Biochemist: The target is a pentapeptide repeat-containing protein from Cyanobacteriota, possibly one domain of it.

Its sequence is: MDAKEILGLYATGQRNFRLKDLKNLVLSHATLNGADFTGANLSGCDLSYSDLTNANLNWTNLKGSNLTGAHMRGAKMPDGRIHNDRMESANYLGT

The starting design, a 64-residue minibinder, is: MSEKEKLIKNAKNMIKMMIKILEDFIKEAKSGKSSPKYLKERYEELKRIMKEDLKRVAEELKSQ

Folding the sequences together gives this model.
């Protein structure tokens, strides 16, 4: 599945991307709020400046991905914790 | 690789990640660096979210 396909599906109302192989995609500035990526492989993705507010990133692989400037308030993180704005936009890449 | 085979591979990797997080929790508990209250709350949180997410993943695999 490529970036164009994901964003097209999201635009039609799809939120279920559980277990998808989404590695090495360019998703910078993407609107992905509330998307469910549970267990997905997001390694090497460019997610910079994307809206991941309330997204589910539980148990995802984020190794080598770029999260610079991403909005992650309320997101469920790879270790099961909830991200908030008072936490460092921590690099969850190696936890 | 078929779509179902890709899903199964990523589900196995999800389980490996869950196991690693539980191993890290056990190391933290043994270290003495975290309070018993924090450890209990973290354990109950991990148990709840892993159970919920395993159910969803099982349904995903069954629907394929």
């Amino acid at each position: 599945m490529d970036a164009k396909e994901i964003l097209g599906l999201y635009a039609t109302g799809q939120r279920n991307f559980r277990l998808k192989d989404l590695k090495n995609l360019v998703l910078s500035h993407a609107t992905l709020n509330g998307a469910d990526f549970t267990g997905a492989n997001l390694s090497g993705c460019d997610l910079s400046y994307s809206d991941l507010t309330n997204a589910n990133l539980n148990w995802t692989n984020l190794k080598g991905s770029n999260l610079t400037g991403a909005h992650m308030r309320g997101a469920k993180m790879p270790d099961g914790r909830i991200h908030n704005d008072r936490m460092e936009s921590a690099n969850y890449l190696g936890t | 690789m078929s779509e179902k085979e890709k899903l199964i591979k990523n589900a196995k990797n999800m389980i490996k990640m869950m196991i690693k997080i539980l191993e890290d929790f056990i190391k933290e508990a043994k270290s003495g660096k975290s309070s018993p209250k924090y450890l209990k709350e973290r354990y109950e949180e991990l148990k709840r979210i892993m159970k919920e997410d395993l159910k969803r993943v099982a349904e995903e695999l069954k629907s394929q």

Which site does it cover?

Structural biologist: Every structure and binding outcome here is a computed prediction, with no assay behind it. The site is mostly loops, with target R18 and L19 on one side, W59 in the middle, and D79 leading into strand residues G80 and R81 on the other. The binder lays two helices across it. Each mutant is built from, and compared with, the best design so far, called the reference.

Biochemist: What does Y38W/R42F do?

Structural biologist: Predicted affinity decreases sharply. In the reference, both residues sit on helix 2: Y38 hydrogen-bonds to target R81, while R42 lies against R81 and bonds to the backbone of target D79. The mutant has no reliable placement. Phenylalanine's side chain cannot donate that bond, though either replacement could be responsible.

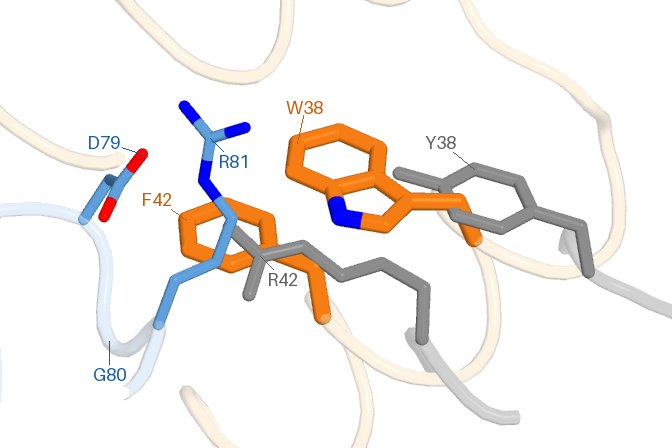
Y38W/R42F near target D79, G80 and R81, with old side chains gray, new ones orange and target residues blue. These views use one predicted model apiece and draw its polar contacts as dashes; the text goes by what most predictions agree on, which may be fewer bonds.

Biochemist: And L7P/M18E/R56L?

Structural biologist: It underperforms badly in silico. On helix 1, L7 normally touches target L19 and M18 touches target W59; on helix 2, R56 pairs with target D36 and hydrogen-bonds to T38. No convincing complex forms. A helix-breaking proline, a charge beside tryptophan and a lost salt bridge are all plausible causes.

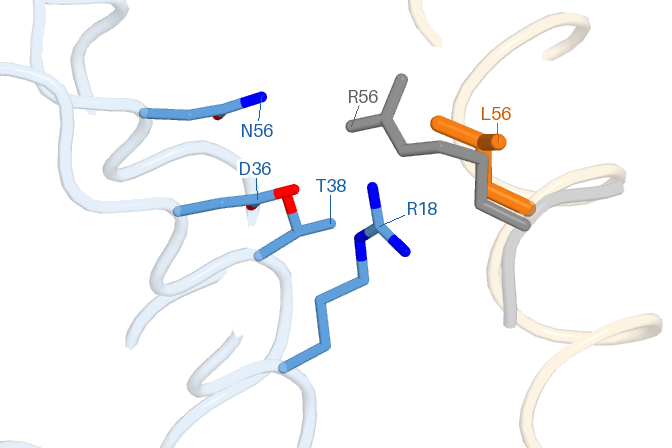
R56L beside target R18, D36, T38 and N56.

Biochemist: How does N10Q/P36K/E60Q fare?

Structural biologist: It is far inferior by the score. Binder N10 originally hydrogen-bonds to the backbone of target L19, E60 engages target N16 and R18, and P36 has no lasting partner. Glutamine lengthens position 10 and neutralizes 60, but the mutant's position is too uncertain to reveal the cause.

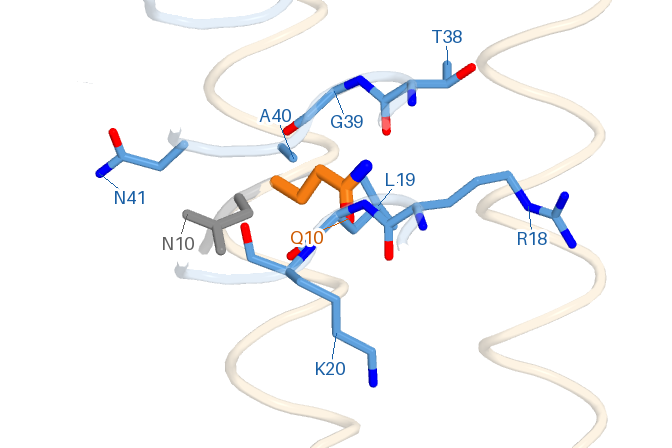
N10Q overlaid on the reference pose, near target R18, L19 and K20.

Biochemist: What about E3V/R42M?

Structural biologist: Predicted affinity decreases steeply. Binder E3, early in helix 1, has no steady target contact, so suspicion falls on R42M. Methionine is long but cannot reproduce arginine's hydrogen bond to target D79, which may be why no clear binding mode emerges.

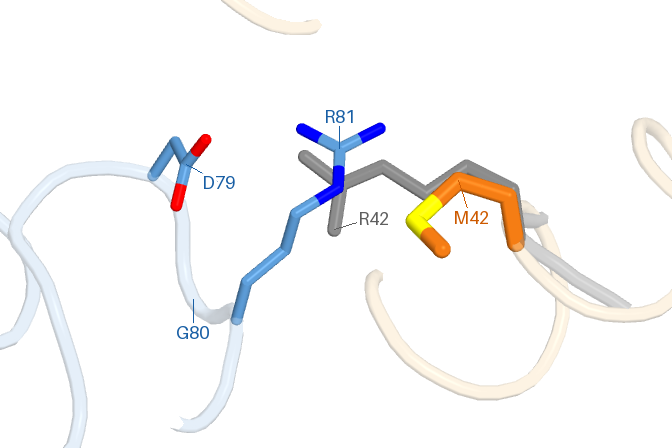
R42M overlaid on the reference pose, beside target D79, G80 and R81.

Biochemist: And A11F/Y38F/R42M?

Structural biologist: This also underperforms heavily in silico, without a dependable pose. Binder A11, against target L19, becomes much bulkier, while positions 38 and 42 lose the groups that bond to target R81 and D79. These effects cannot be separated.

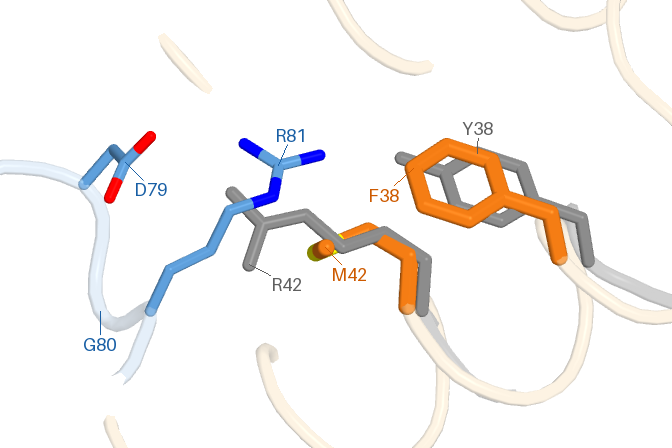
Y38F/R42M overlaid on the reference pose, with target D79, G80 and R81.

Biochemist: What happens with N10A/K12I?

Structural biologist: It outperforms the reference in silico by a wide margin, and both replacements carry forward. Binder A10 gives up the backbone hydrogen bond but still rests against target L19; position 12 has no steady contact before or after. The contacts do not explain the gain, although alanine's preference for helices might stabilize helix 1.

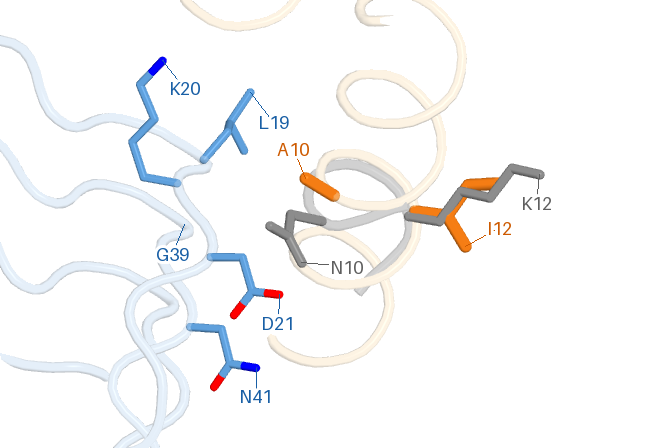
N10A/K12I with target L19, K20, D21, G39 and N41.

Biochemist: How does E45D/M50N/R56K compare?

Structural biologist: It is much inferior by the score. In the reference's helix 2, E45 grazes target G80, M50 lies against W59 and R56 pairs with D36. The mutant cannot be placed reliably. Charges are preserved, so shorter reach, lost hydrophobic contact or a less stable helix may be responsible.

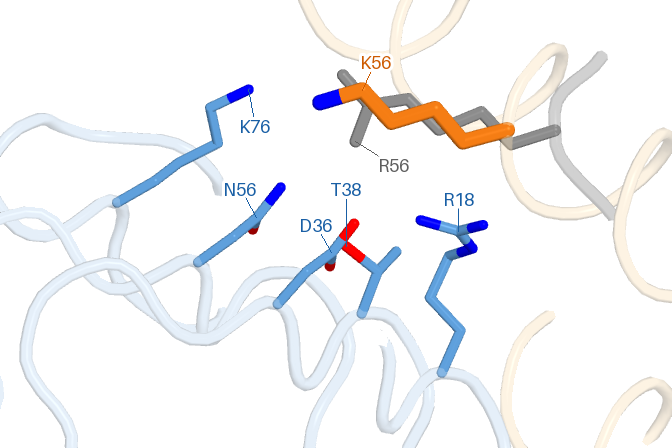
R56K among target R18, D36, T38, N56 and K76.

Biochemist: What does I21L/R42E give?

Structural biologist: A large decrease in predicted affinity, with no settled pose. Binder I21, on helix 1, normally touches target W59 and D79, and leucine changes its shape. Glutamate at 42 might seem a good partner for target R81, but it cannot donate arginine's backbone hydrogen bond and may repel D79.

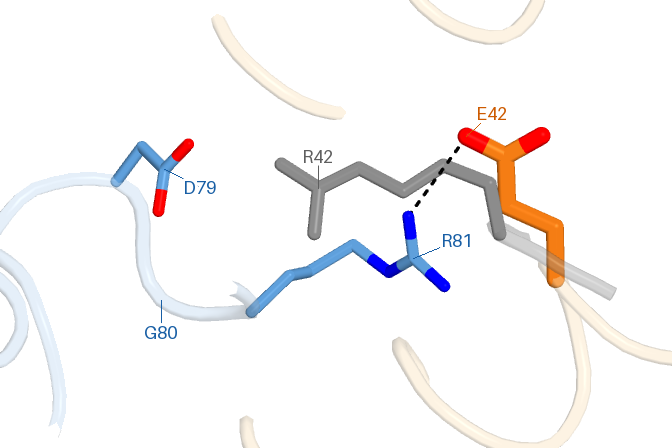
R42E next to target D79, G80 and R81.

Biochemist: And M18V/I49N/M50L?

Structural biologist: It underperforms severely in silico. All three original residues touch target W59. Binder V18 and L50 still do, but N49 trades its packing on W59 and G80 for a hydrogen bond to the G80 backbone. New salt bridges also join binder R42 to target D79 and binder E52 to target K76. Extra polar contacts apparently cannot make up for disturbed packing around the tryptophan.

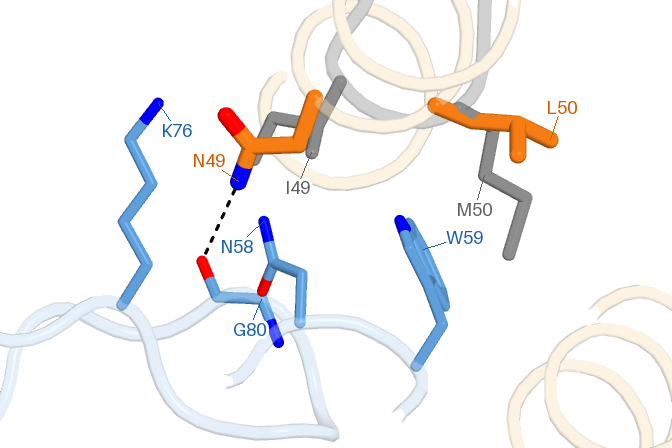
I49N/M50L around target N58, W59, K76 and G80.

Biochemist: What about M17I/I21T/E23K?

Structural biologist: Predicted affinity increases, and this becomes the reference. Where binder M17 touches only target W59, I17 also reaches T60 and N61. T21 keeps the contacts with target W59 and D79, and position 23 stays off the interface. Further along helix 1, E28 gains a salt bridge to target R81. The broader coverage probably helps, but no single replacement can be credited.

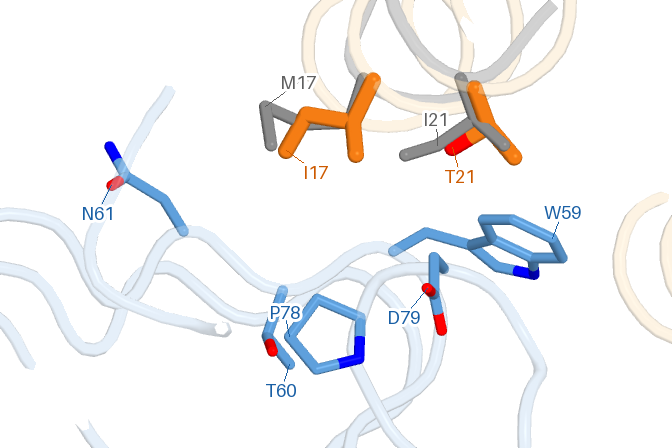
M17I/I21T with target W59, T60, N61, P78 and D79.

Biochemist: How does I49L/R56K do?

Structural biologist: It is about level by the score and is not kept. Binder L49 retains target G80 but loses W59. K56 loses the salt bridge to target D36 and leans against R18. Those two lost contacts seem dispensable here, at least with chemically similar side chains.

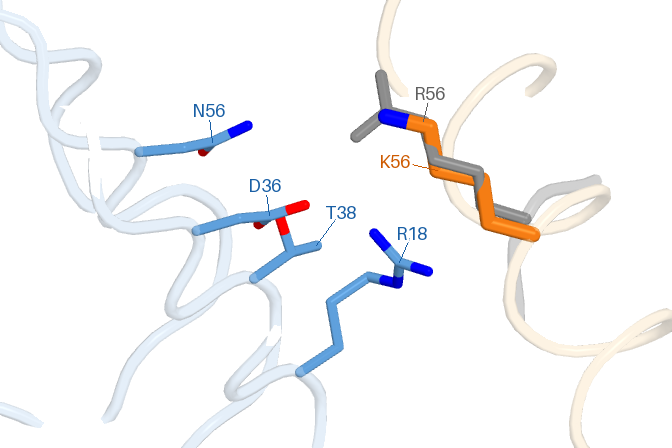
R56K beside target R18, D36, T38 and N56.

Biochemist: And E60A/K62A?

Structural biologist: Predicted affinity is essentially unchanged, so the reference stays. Near the end of helix 2, position 60 loses its salt bridge to target R18, while 62 has no steady partner either way. Contacts from binder M14 to target T38 and binder D53 to target N58 also disappear. The salt bridge appears to contribute little.

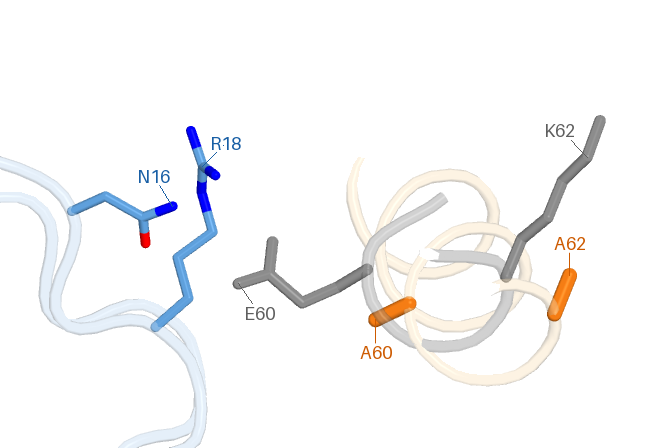
E60A/K62A with target N16 and R18.

Biochemist: What about R42H/E60A?

Structural biologist: That mutant is far inferior by the score. Binder H42 touches and hydrogen-bonds to target R81 but loses the D79 backbone bond. The links from binder E60 to target R18 and M14 to T38 vanish again. Since the previous mutant tolerates those losses, R42H is the likely cause, perhaps because histidine lacks arginine's reach.

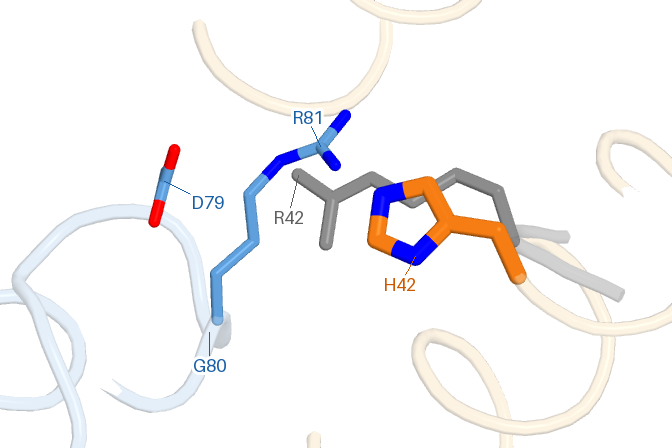
R42H beside target D79, G80 and R81.

Biochemist: What comes of I17E/D53N?

Structural biologist: Predicted affinity decreases greatly, and the docking becomes uncertain. Binder I17 normally covers target W59, T60 and N61, while D53 on helix 2 hydrogen-bonds to target N58 and W59. Glutamate puts charge into a packing position, and asparagine is a weaker acceptor than aspartate; either could hurt.

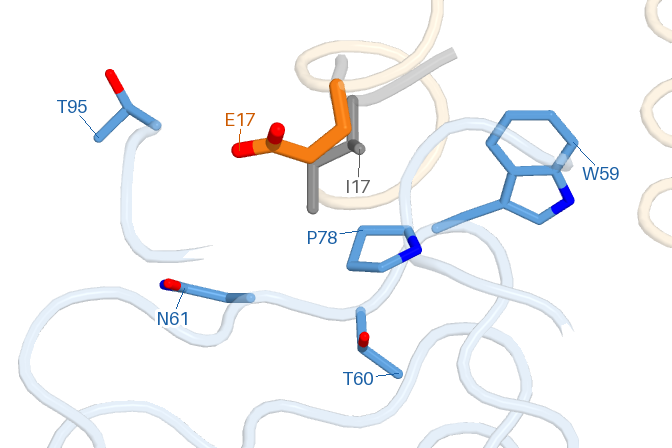
I17E overlaid on the reference pose, near target W59, T60 and N61.

Biochemist: And M14L/M18F/E60R?

Structural biologist: It strongly underperforms in silico, with no trustworthy pose. In the reference, M14 spans target L19, T38, G39 and W59, and M18 also meets W59. Branched or aromatic side chains may fit less easily than flexible methionine. Binder R60 also brings a like charge to the position that pairs with target R18.

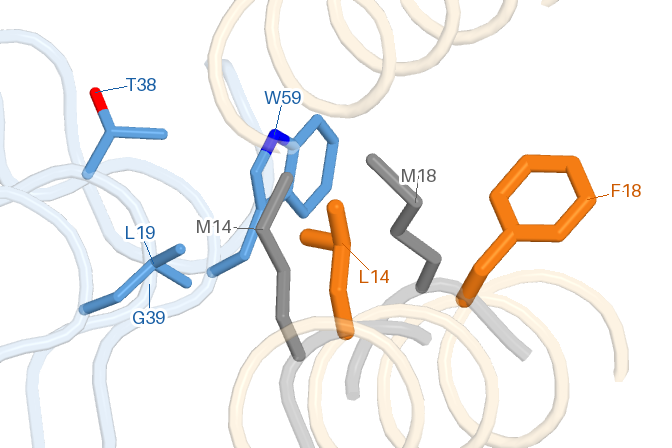
M14L/M18F overlaid on the reference pose, with target L19, T38, G39 and W59.

Biochemist: How does K20Q/R42D turn out?

Structural biologist: By the score, it is greatly inferior. Binder K20 normally touches target T95, and R42 bonds to the D79 backbone. The new contacts cannot be read with confidence, but short, acidic aspartate is unlikely to do arginine's job. K20Q may contribute too.

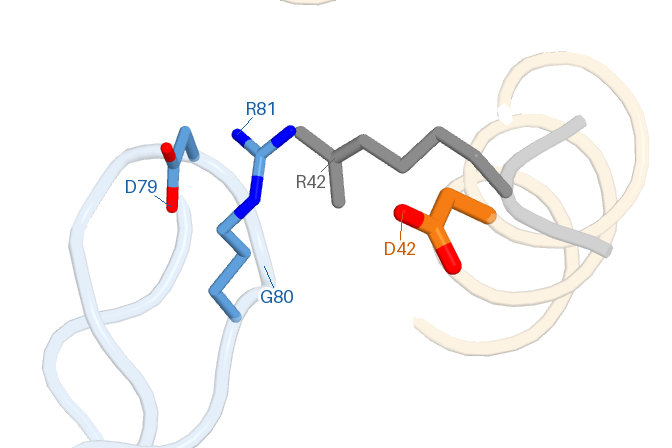
R42D overlaid on the reference pose, near target D79, G80 and R81.

Biochemist: What does M18L/D53K do?

Structural biologist: Predicted affinity decreases by a large margin. Both original residues contact target W59, and the mutant finds no well-defined position. Lysine's side chain cannot accept the hydrogen bonds that D53 makes with target N58 and W59, a plausible cause, although leucine may also alter packing.

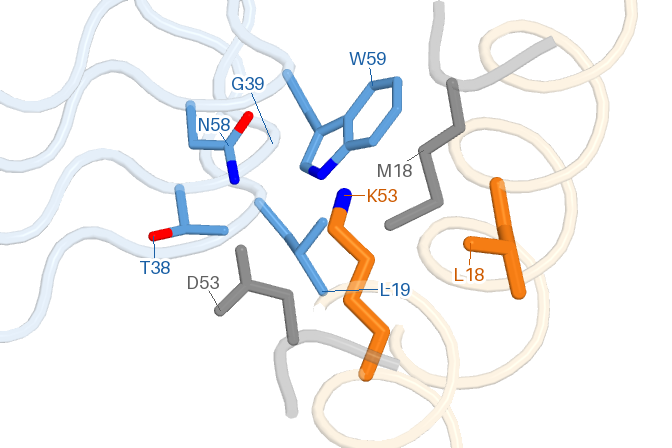
M18L/D53K among target L19, T38, G39, N58 and W59.

Biochemist: And K20E/E28A?

Structural biologist: It underperforms badly in silico. On helix 1, position 20 loses target T95 and position 28 loses its salt bridge with target R81, and neither finds a new partner. Binder M14 also leaves target T38. One or both of the outlying contacts may therefore matter.

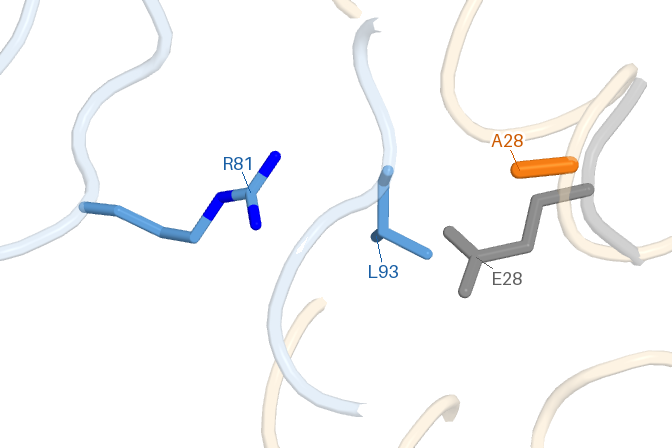
E28A with target R81 and L93.

Biochemist: What happens with A11I/V57A?

Structural biologist: It is superior by the score, and both replacements are kept. Binder A11 only brushes target L19, whereas I11 sits against it; on helix 2, shrinking V57 to alanine does the reverse. Binder M14 loses target T38. The bulk facing L19 thus moves from one helix to the other, which may give a better hydrophobic fit.

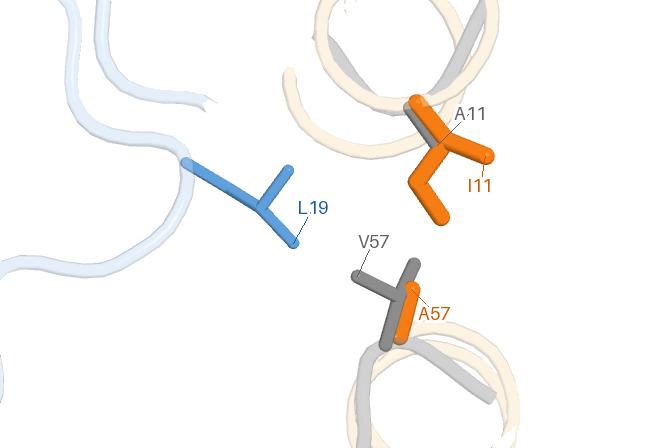
A11I/V57A around target L19.

Biochemist: Which design is best overall?

Structural biologist: This last reference, carrying N10A/A11I/K12I/M17I/I21T/E23K/V57A. It far outperforms the starting design in silico, and its interface is confidently predicted.

Its sequence is: MSEKEKLIKAIINMIKIMIKTLKDFIKEAKSGKSSPKYLKERYEELKRIMKEDLKRAAEELKSQ

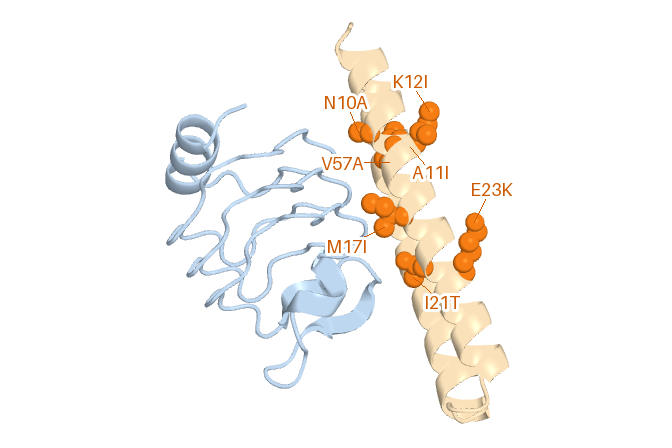
The final complex, with the target pale blue, the binder pale orange and side chains that differ from the start as orange spheres.

Biochemist: So what does this target want from a binder?

Structural biologist: The predictions favor two largely hydrophobic patches supported by polar contacts. Target W59 is surrounded by binder M14, I17, M18, T21, I49 and M50, with acidic D53 hydrogen-bonding to it and to N58. Target L19 is covered by binder L7, A10, I11 and M14, with a small residue at 57 accompanying the larger one at 11.

At target D79 and R81, they favor arginine at binder position 42 despite the neighboring positive charge: every mutant that replaces it fares far worse, though none changes it alone. Binder Y38 and E28, which engage R81, look worth keeping, as does K20. There seems more freedom at 60 and 62, and for conservative replacements at 49 and 56.

The predictions argue against adding charges or amides at the hydrophobic positions around W59, or neutralizing or reversing binder D53, with the caution that these lessons all come from combined replacements.